Our target is the cytoplasmic domain of a cation efflux protein from Bacillota. Its site is a patch of helices and nearby loops, where hydrophobic side chains lie among charged and polar ones.

Here is the target: MDPIITDDEEVNRLKKMTEEIVTNIDQRFTIHDFRIVKGETHTNLIFDVVVPAELDVPATKLIHRIEKAIKAEDPNYYPVITVDKNYVSTCINETI

And here is our starting nanobody: QVQLVESGGGLVQAGGSLRLSCAASRRTGRIFGMAWFRQAPGKEREFVAKIKLLLGRTTYGDSVKGRFTISRDNAEYLVYLQMDSLKPEDTAVYYCAAAIRPESGVEEEDFDYWGQGTQVTVSS

Co-folded model of the target and the binder:
């Protein structure tokens, strides 16, 4: 098999890039529902960032930081980000 | 902490070529970008080239576009600067630099760690 990049390989490469950026901010952050939408002039990267509910994370500042980092990798990529909370760790702490 | 070791500098005639290497090591975390800067005697340090390590995108200073190529070895933090069509104006100490922030650009302040430099001299 020669090294022709497929659409699945491109999505996985961009997902891995995004995971590295997000976990560099905080190792507890994860991404979900990662997908891309290719246009004529740019590619949208659409995903959710899940943060622990116990952290007081200003969503606007987090989104801006991730956008800046992705743009620094390649200005052709336009992130569309939703920030969600992970309540599972909060529930675990409350069962004591 | 990041250690950077440059090699490959030397004396070369105008029109010739050299290849610089920079090997980086990091105990914890990740390096997001590596770059070359240069400083000629009596001048300020000048951006030469940068490679982003996640996707491999490159950026070049205007004075070296088309003549210099930055590349990397995927197996390690090992970066090369291939310098072709060298001119006496390329004479400088060349510094390797590393960025540990993914949003870094191409200014000196965007790089967190620096090598000791390697001398490149281009004779007429």
């Amino acid at each position: 098999m020669d090294p022709i990049i497929t659409d699945d390989e491109e999505v996985n490469r961009l997902k891995k890039m995004t995971e590295e950026i997000v976990t560099n901010i905080d190792q507890r952050f994860t991404i979900h529902d990662f997908r891309i939408v290719k246009g004529e002039t740019h590619t949208n990267l659409i995903f959710d960032v899940v943060v622990p509910a116990e952290l007081d994370v200003p969503a606007t500042k987090l989104i801006h930081r991730i956008e800046k980092a992705i743009k620094a990798e390649d200005p052709n990529y336009y992130p569309v980000i939703t920030v969600d909370k992970n309540y599972v760790s909060t529930c675990i702490n409350e069962t004591i | 902490q990041v250690q950077l070791v440059e090699s490959g500098g030397g004396l070369v005639q105008a029109g010739g070529s050299l290849r610089l290497s920079c090997a980086a090591s990091r105990r914890t975390g990740r390096i997001f970008g590596m770059a070359w800067f240069r400083q000629a005697p009596g001048k300020e340090r000048e951006f030469v080239a940068k490679i982003k390590l996640l996707l491999g995108r490159t950026t070049y200073g205007d004075s070296v576009k088309g003549r210099f190529t930055i590349s990397r070895d995927n197996a390690e933090y090992l970066v090369y600067l291939q310098m072709d069509s060298l001119k006496p104006e390329d004479t400088a100490v060349y510094y390797c630099a590393a960025a540990i922030r993914p949003e870094s650009g191409v200014e000196e302040e965007d790089f967190d760690y620096w090598g000791q430099g390697t001398q490149v001299t281009v004779s007429s």

Residues are numbered sequentially along each chain, not by an antibody scheme. Every structure and every effect on binding comes from computation rather than experiment. Each trial edits the best binder so far, which we'll call the parent sequence.

We begin with Leu54→Asn in the binder's CDR2, where leucine rests against the target's Met17, Glu20, Ile21 and Glu73. So, this variant versus the parent sequence: it is predicted to bind far more weakly. No reliable pose emerges, perhaps because a polar amide suits the greasy methionine and isoleucine poorly.

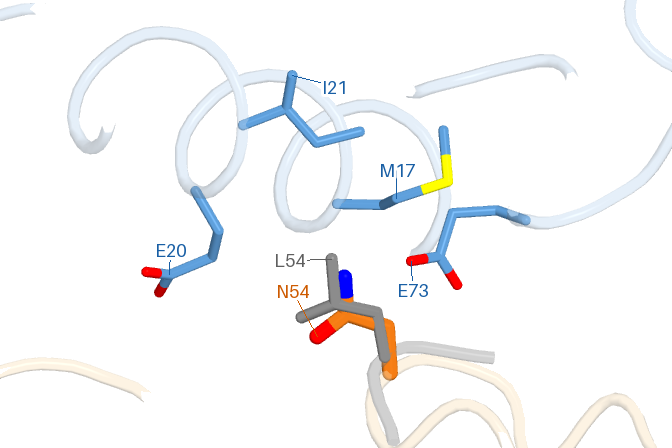
Leu54→Asn is laid onto the parent's pose, old side chain gray, new orange, and target Met17, Glu20, Ile21 and Glu73 blue. These views use one predicted model apiece and draw its polar contacts as dashes; the text counts only contacts that most of the models share.

Next door, Leu55→Val shortens a side chain touching target Arg13, Leu14, Met17 and Tyr77. In this variant, the modelled binding is weaker than in the parent sequence. Its placement is uncertain, but valine may lack the reach to fill this spot.

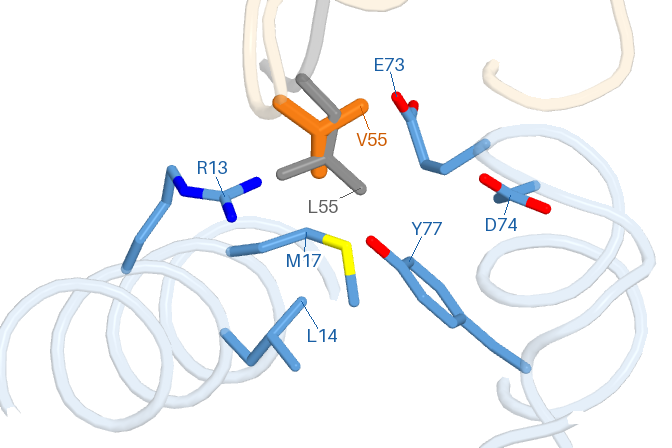
Leu55→Val is shown beside target Arg13, Leu14, Met17 and Tyr77.

In CDR3, Glu103→Asp trims a residue that forms a salt bridge with target Arg65 and leans on Lys68 and Ala69. Our prediction: probably a neutral change. Aspartate pairs with target Lys68 instead, so one salt bridge may replace another. The parent sequence stays.

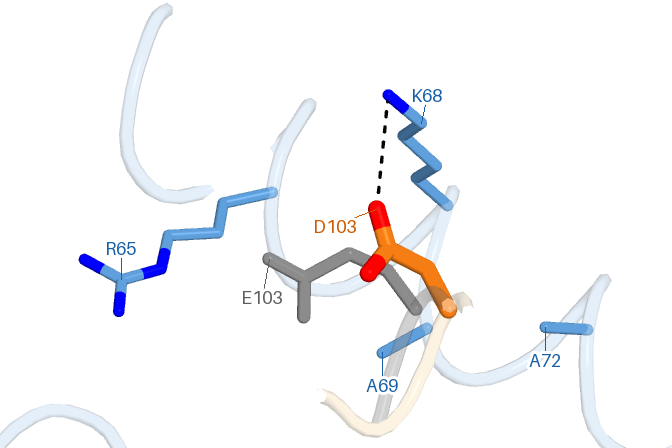
Glu103→Asp appears with target Arg65, Lys68, Ala69 and Ala72.

Now Glu103→Asp comes with Leu55→Ile, at the leucine beside target Leu14 and Tyr77. Against the parent sequence, this pair is predicted to bind far more weakly, with no dependable pose. Since aspartate alone is neutral, suspicion falls on isoleucine, whose branch near the backbone may fit badly, as valine's might.

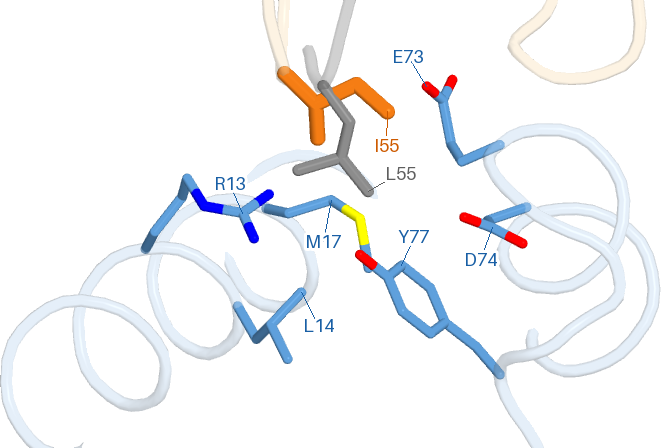
Leu55→Ile is shown with target Arg13, Leu14, Met17 and Tyr77.

The next trial combines Thr28→Glu, at a CDR1 position without steady target contact, and Leu54→Phe, over target Met17 and Ile21. Here the computed binding is stronger, and both edits carry forward. Phenylalanine lies against target Lys16, Met17 and Glu20. Meanwhile, binder Phe32 reaches target Ile21, and the backbone of binder Ile100 hydrogen-bonds to target Asn24. Our Glu28 finds no steady partner, so the broad ring is a plausible explanation, though neither edit is tested alone.

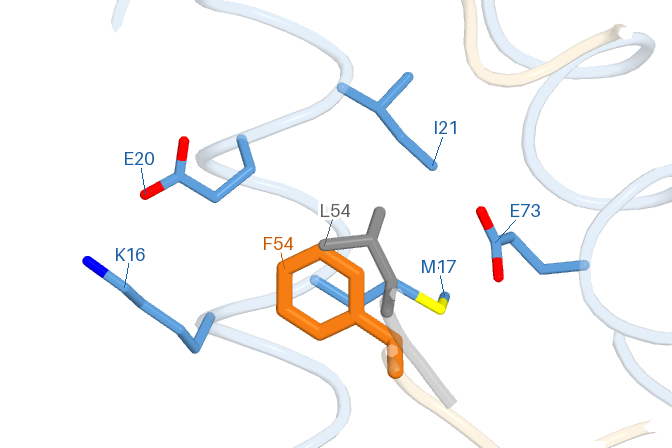
Leu54→Phe appears among target Lys16, Met17, Glu20, Ile21 and Glu73.

Ser104→Asp changes a CDR3 residue with no lasting hold on the target. Our prediction: probably a better binder, so we keep it. Aspartate and binder Lys52 both settle against target Ala72, binder Phe54 meets target Glu73, and binder Arg57 hydrogen-bonds to the backbone of target Lys71. Binder Glu103 loses its packing against target Lys68, but the closer fit nearby seems to outweigh that.

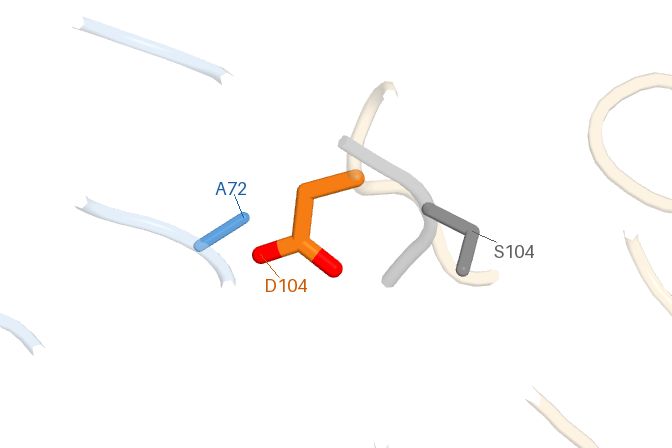
Ser104→Asp is shown beside target Ala72.

What about Leu55→Asn? The leucine now touches target Arg13, Leu14, Met17, Glu73 and Tyr77. Versus the parent sequence, the variant is expected to bind far more weakly. It has no convincing pose, suggesting that this parent's arrangement relies on leucine's hydrophobic packing.

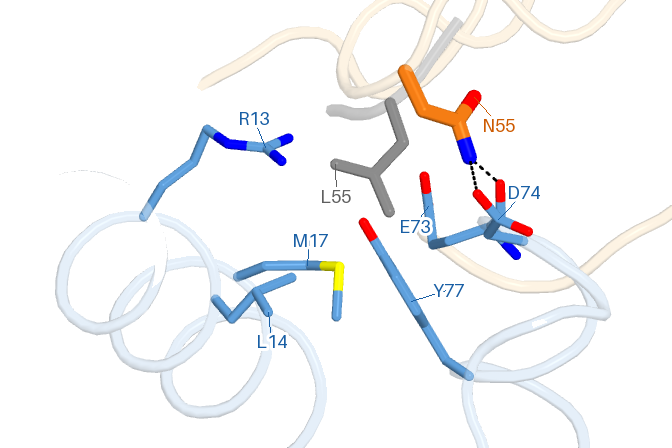
Leu55→Asn appears with target Arg13, Leu14, Met17, Glu73 and Tyr77.

Now take Phe32→Tyr with Lys52→Arg. The CDR1 phenylalanine covers target Glu20, Ile21 and Asn24, while the CDR2 lysine touches target Ala72 and pairs with Glu73. In this variant, modelled binding is weaker. Arginine keeps lysine's contacts, and tyrosine hydrogen-bonds to target Asn24 but leaves Glu20 and Ile21. Binder Arg57 and Ile100 lose hydrogen bonds, and binder Pro102 leaves target Ile21. The new bond probably cannot repay those losses.

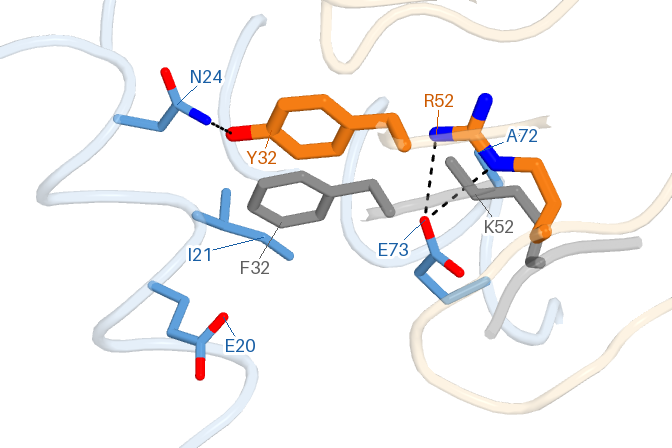
Phe32→Tyr and Lys52→Arg are shown with target Glu20, Ile21, Asn24, Ala72 and Glu73.

Next come Phe32→Asn, Arg101→Tyr and Pro102→Met. The phenylalanine and proline both touch target Ile21 and Asn24, while the arginine only grazes Asn24. Our prediction: probably a far worse binder. No trustworthy pose appears. Losing the ring over target Ile21 may hurt, but we can't separate the edits.

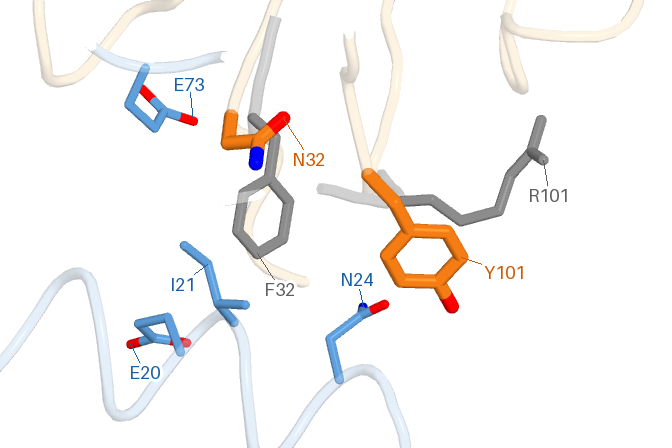
Arg101→Tyr and Phe32→Asn are laid onto the parent's pose near target Glu20, Ile21, Asn24 and Glu73.

Then Pro102→Met alone replaces the proline lying against target Ile21, Asn24 and Ala69. So, variant versus parent sequence: they are predicted to bind about the same, and proline stays. Methionine adds target Ile25, but binder Phe32 slips off target Glu20 and Ile21, and binder Arg72 nears the like-charged target Arg13. Gains and losses may cancel.

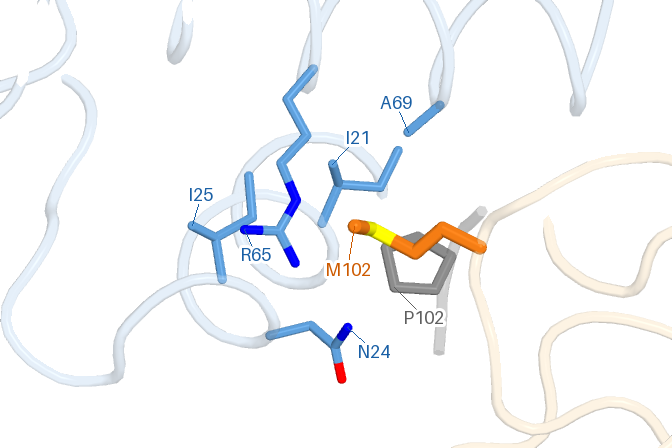
Pro102→Met appears with target Ile21, Asn24, Ile25, Arg65 and Ala69.

Consider Gly33→Asp, Leu55→Asn and Arg101→Leu together. The CDR1 glycine has no steady contact, the leucine sits by target Leu14, Met17 and Tyr77, and the arginine brushes target Asn24. In this variant, the computed binding is stronger, and all three edits carry forward.

Notice that the pose shifts. Binder Leu101 covers target Ile21 and Ile25, and binder Asn55 hydrogen-bonds to the backbone of target Glu73. Binder Arg26 and the backbone of Arg30 both bond to target Asn24. Some older packing goes, and binder Asp33 lands near target Glu73, a like charge. The asparagine that fared so badly alone is now accommodated, probably because the new pose offers it a polar partner.

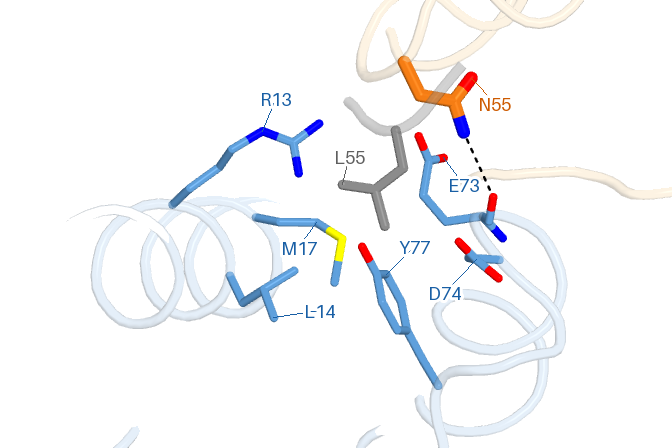
Leu55→Asn is shown among target Arg13, Leu14, Met17, Glu73, Asp74 and Tyr77.

In CDR1, Arg30→Lys changes the residue that forms a salt bridge with target Glu20. Our prediction: probably a much worse binder. Lysine still touches that glutamate and keeps the backbone bond to target Asn24, but the salt bridge disappears. Arginine's longer reach and forked tip seem to matter beyond charge alone.

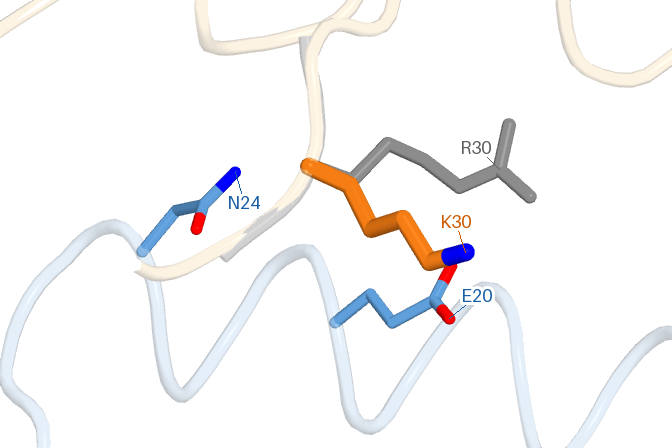
Arg30→Lys appears beside target Glu20 and Asn24.

Glu103→Thr alters a residue that now only skims target Ala72. Against the parent sequence, the variant is predicted to bind tighter, and we keep it. Threonine skims the same alanine, so the contacts don't explain the gain.

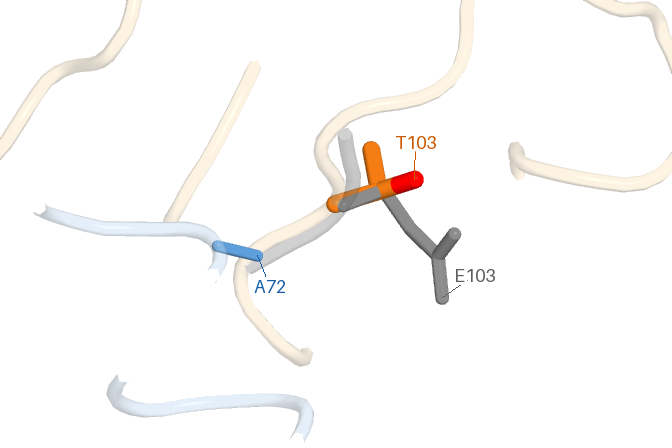
Glu103→Thr is shown with target Ala72.

Now we have Arg26→Ser, Lys52→Arg and Ile100→Val. The original arginine and the isoleucine's backbone bond to target Asn24, while the lysine holds target Ala72 and Glu73. In this variant, modelled binding is far weaker. Positions 52 and 100 keep their bonds, but serine has no steady contact. That lost hydrogen bond may contribute, though no edit is isolated.

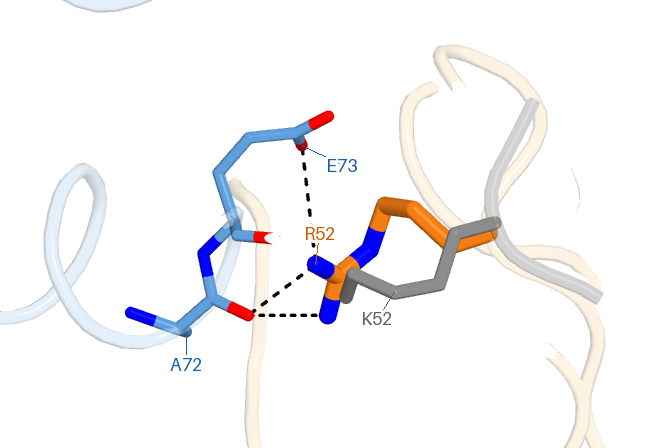
Lys52→Arg appears beside target Ala72 and Glu73.

In CDR3, take Leu101→Met, Pro102→Lys and Asp104→Asn. The old residues together cover target Ile21, Ile25, Ala69, Ala72 and Glu73. Our prediction: probably a far worse binder. The complex has no reliable pose. One possibility is that lysine brings charge onto a largely hydrophobic surface while the loop loses proline's stiffness.

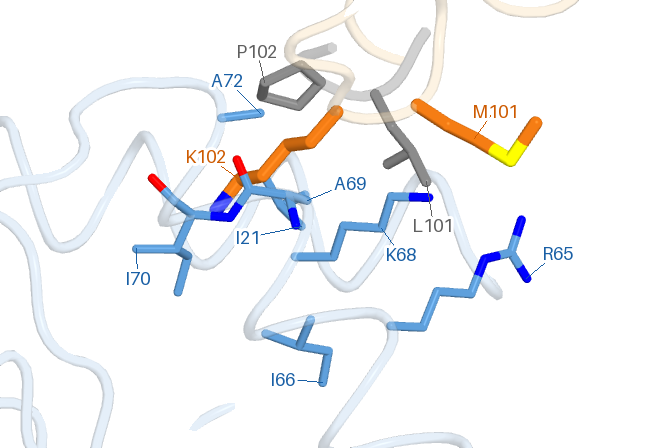
Leu101→Met and Pro102→Lys are laid onto the parent's pose near target Ile21, Arg65, Lys68, Ala69 and Ala72.

Then come Gly29→Ala, Lys52→Arg and Phe54→Trp. The glycine grazes target Asn24, the lysine pairs with target Glu73, and the phenylalanine contacts target Arg13, Met17 and Glu73. Versus the parent sequence, this variant is expected to bind far more weakly. Alanine and arginine preserve the old contacts, but tryptophan keeps only target Met17, and binder Arg26 and Asn55 lose hydrogen bonds. The ring may be too bulky, although every variant carrying Lys52→Arg also falls behind.

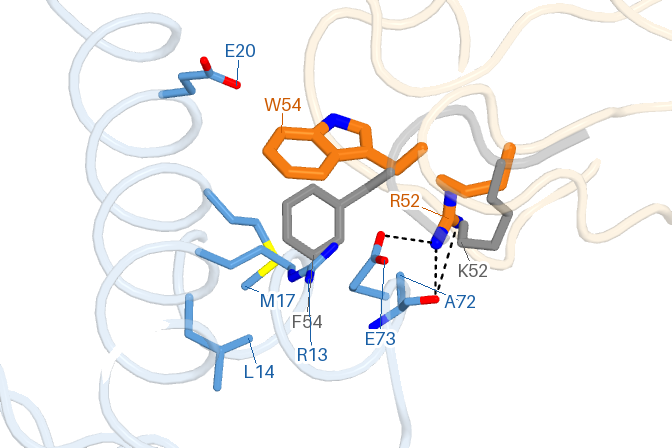
Phe54→Trp and Lys52→Arg are shown with target Arg13, Met17, Ala72 and Glu73.

Our best design therefore carries Thr28→Glu, Gly33→Asp, Leu54→Phe, Leu55→Asn, Arg101→Leu, Glu103→Thr and Ser104→Asp. It has a confidently modelled interface and is predicted to bind far better than the start.

Here is its sequence: QVQLVESGGGLVQAGGSLRLSCAASRREGRIFDMAWFRQAPGKEREFVAKIKLFNGRTTYGDSVKGRFTISRDNAEYLVYLQMDSLKPEDTAVYYCAAAILPTDGVEEEDFDYWGQGTQVTVSS

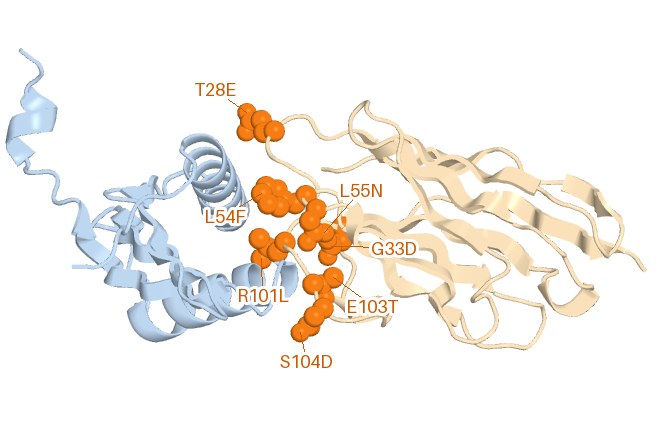
The whole final complex has the target pale blue, the binder pale orange, and side chains that differ from the start as orange spheres.

So what does this target want? The predictions favor hydrophobic cover for its Met17, Ile21, Ile25 and Ala69, supplied by binder Phe32, Phe54, Leu101 and Pro102. Around that core, they favor salt bridges from binder Arg30 to target Glu20 and from binder Lys52 to target Glu73. Hydrogen bonds complete the rim, with binder Arg26 and backbone groups holding target Asn24, and binder Asn55 and Arg57 holding target Glu73. Beside target Ala72, they favor the binder's compact Thr103 and Asp104.

They disfavor a small polar residue at binder position 54, lysine at 30, and, in the original pose, valine, isoleucine or asparagine at 55. Arginine at 52, tryptophan at 54, lysine at 102 and replacements at 26 or 32 also look risky, though we see them only alongside other edits. Above all, the predictions favor side chains whose shape fits the current pose, since similar charge or greasiness is no guarantee.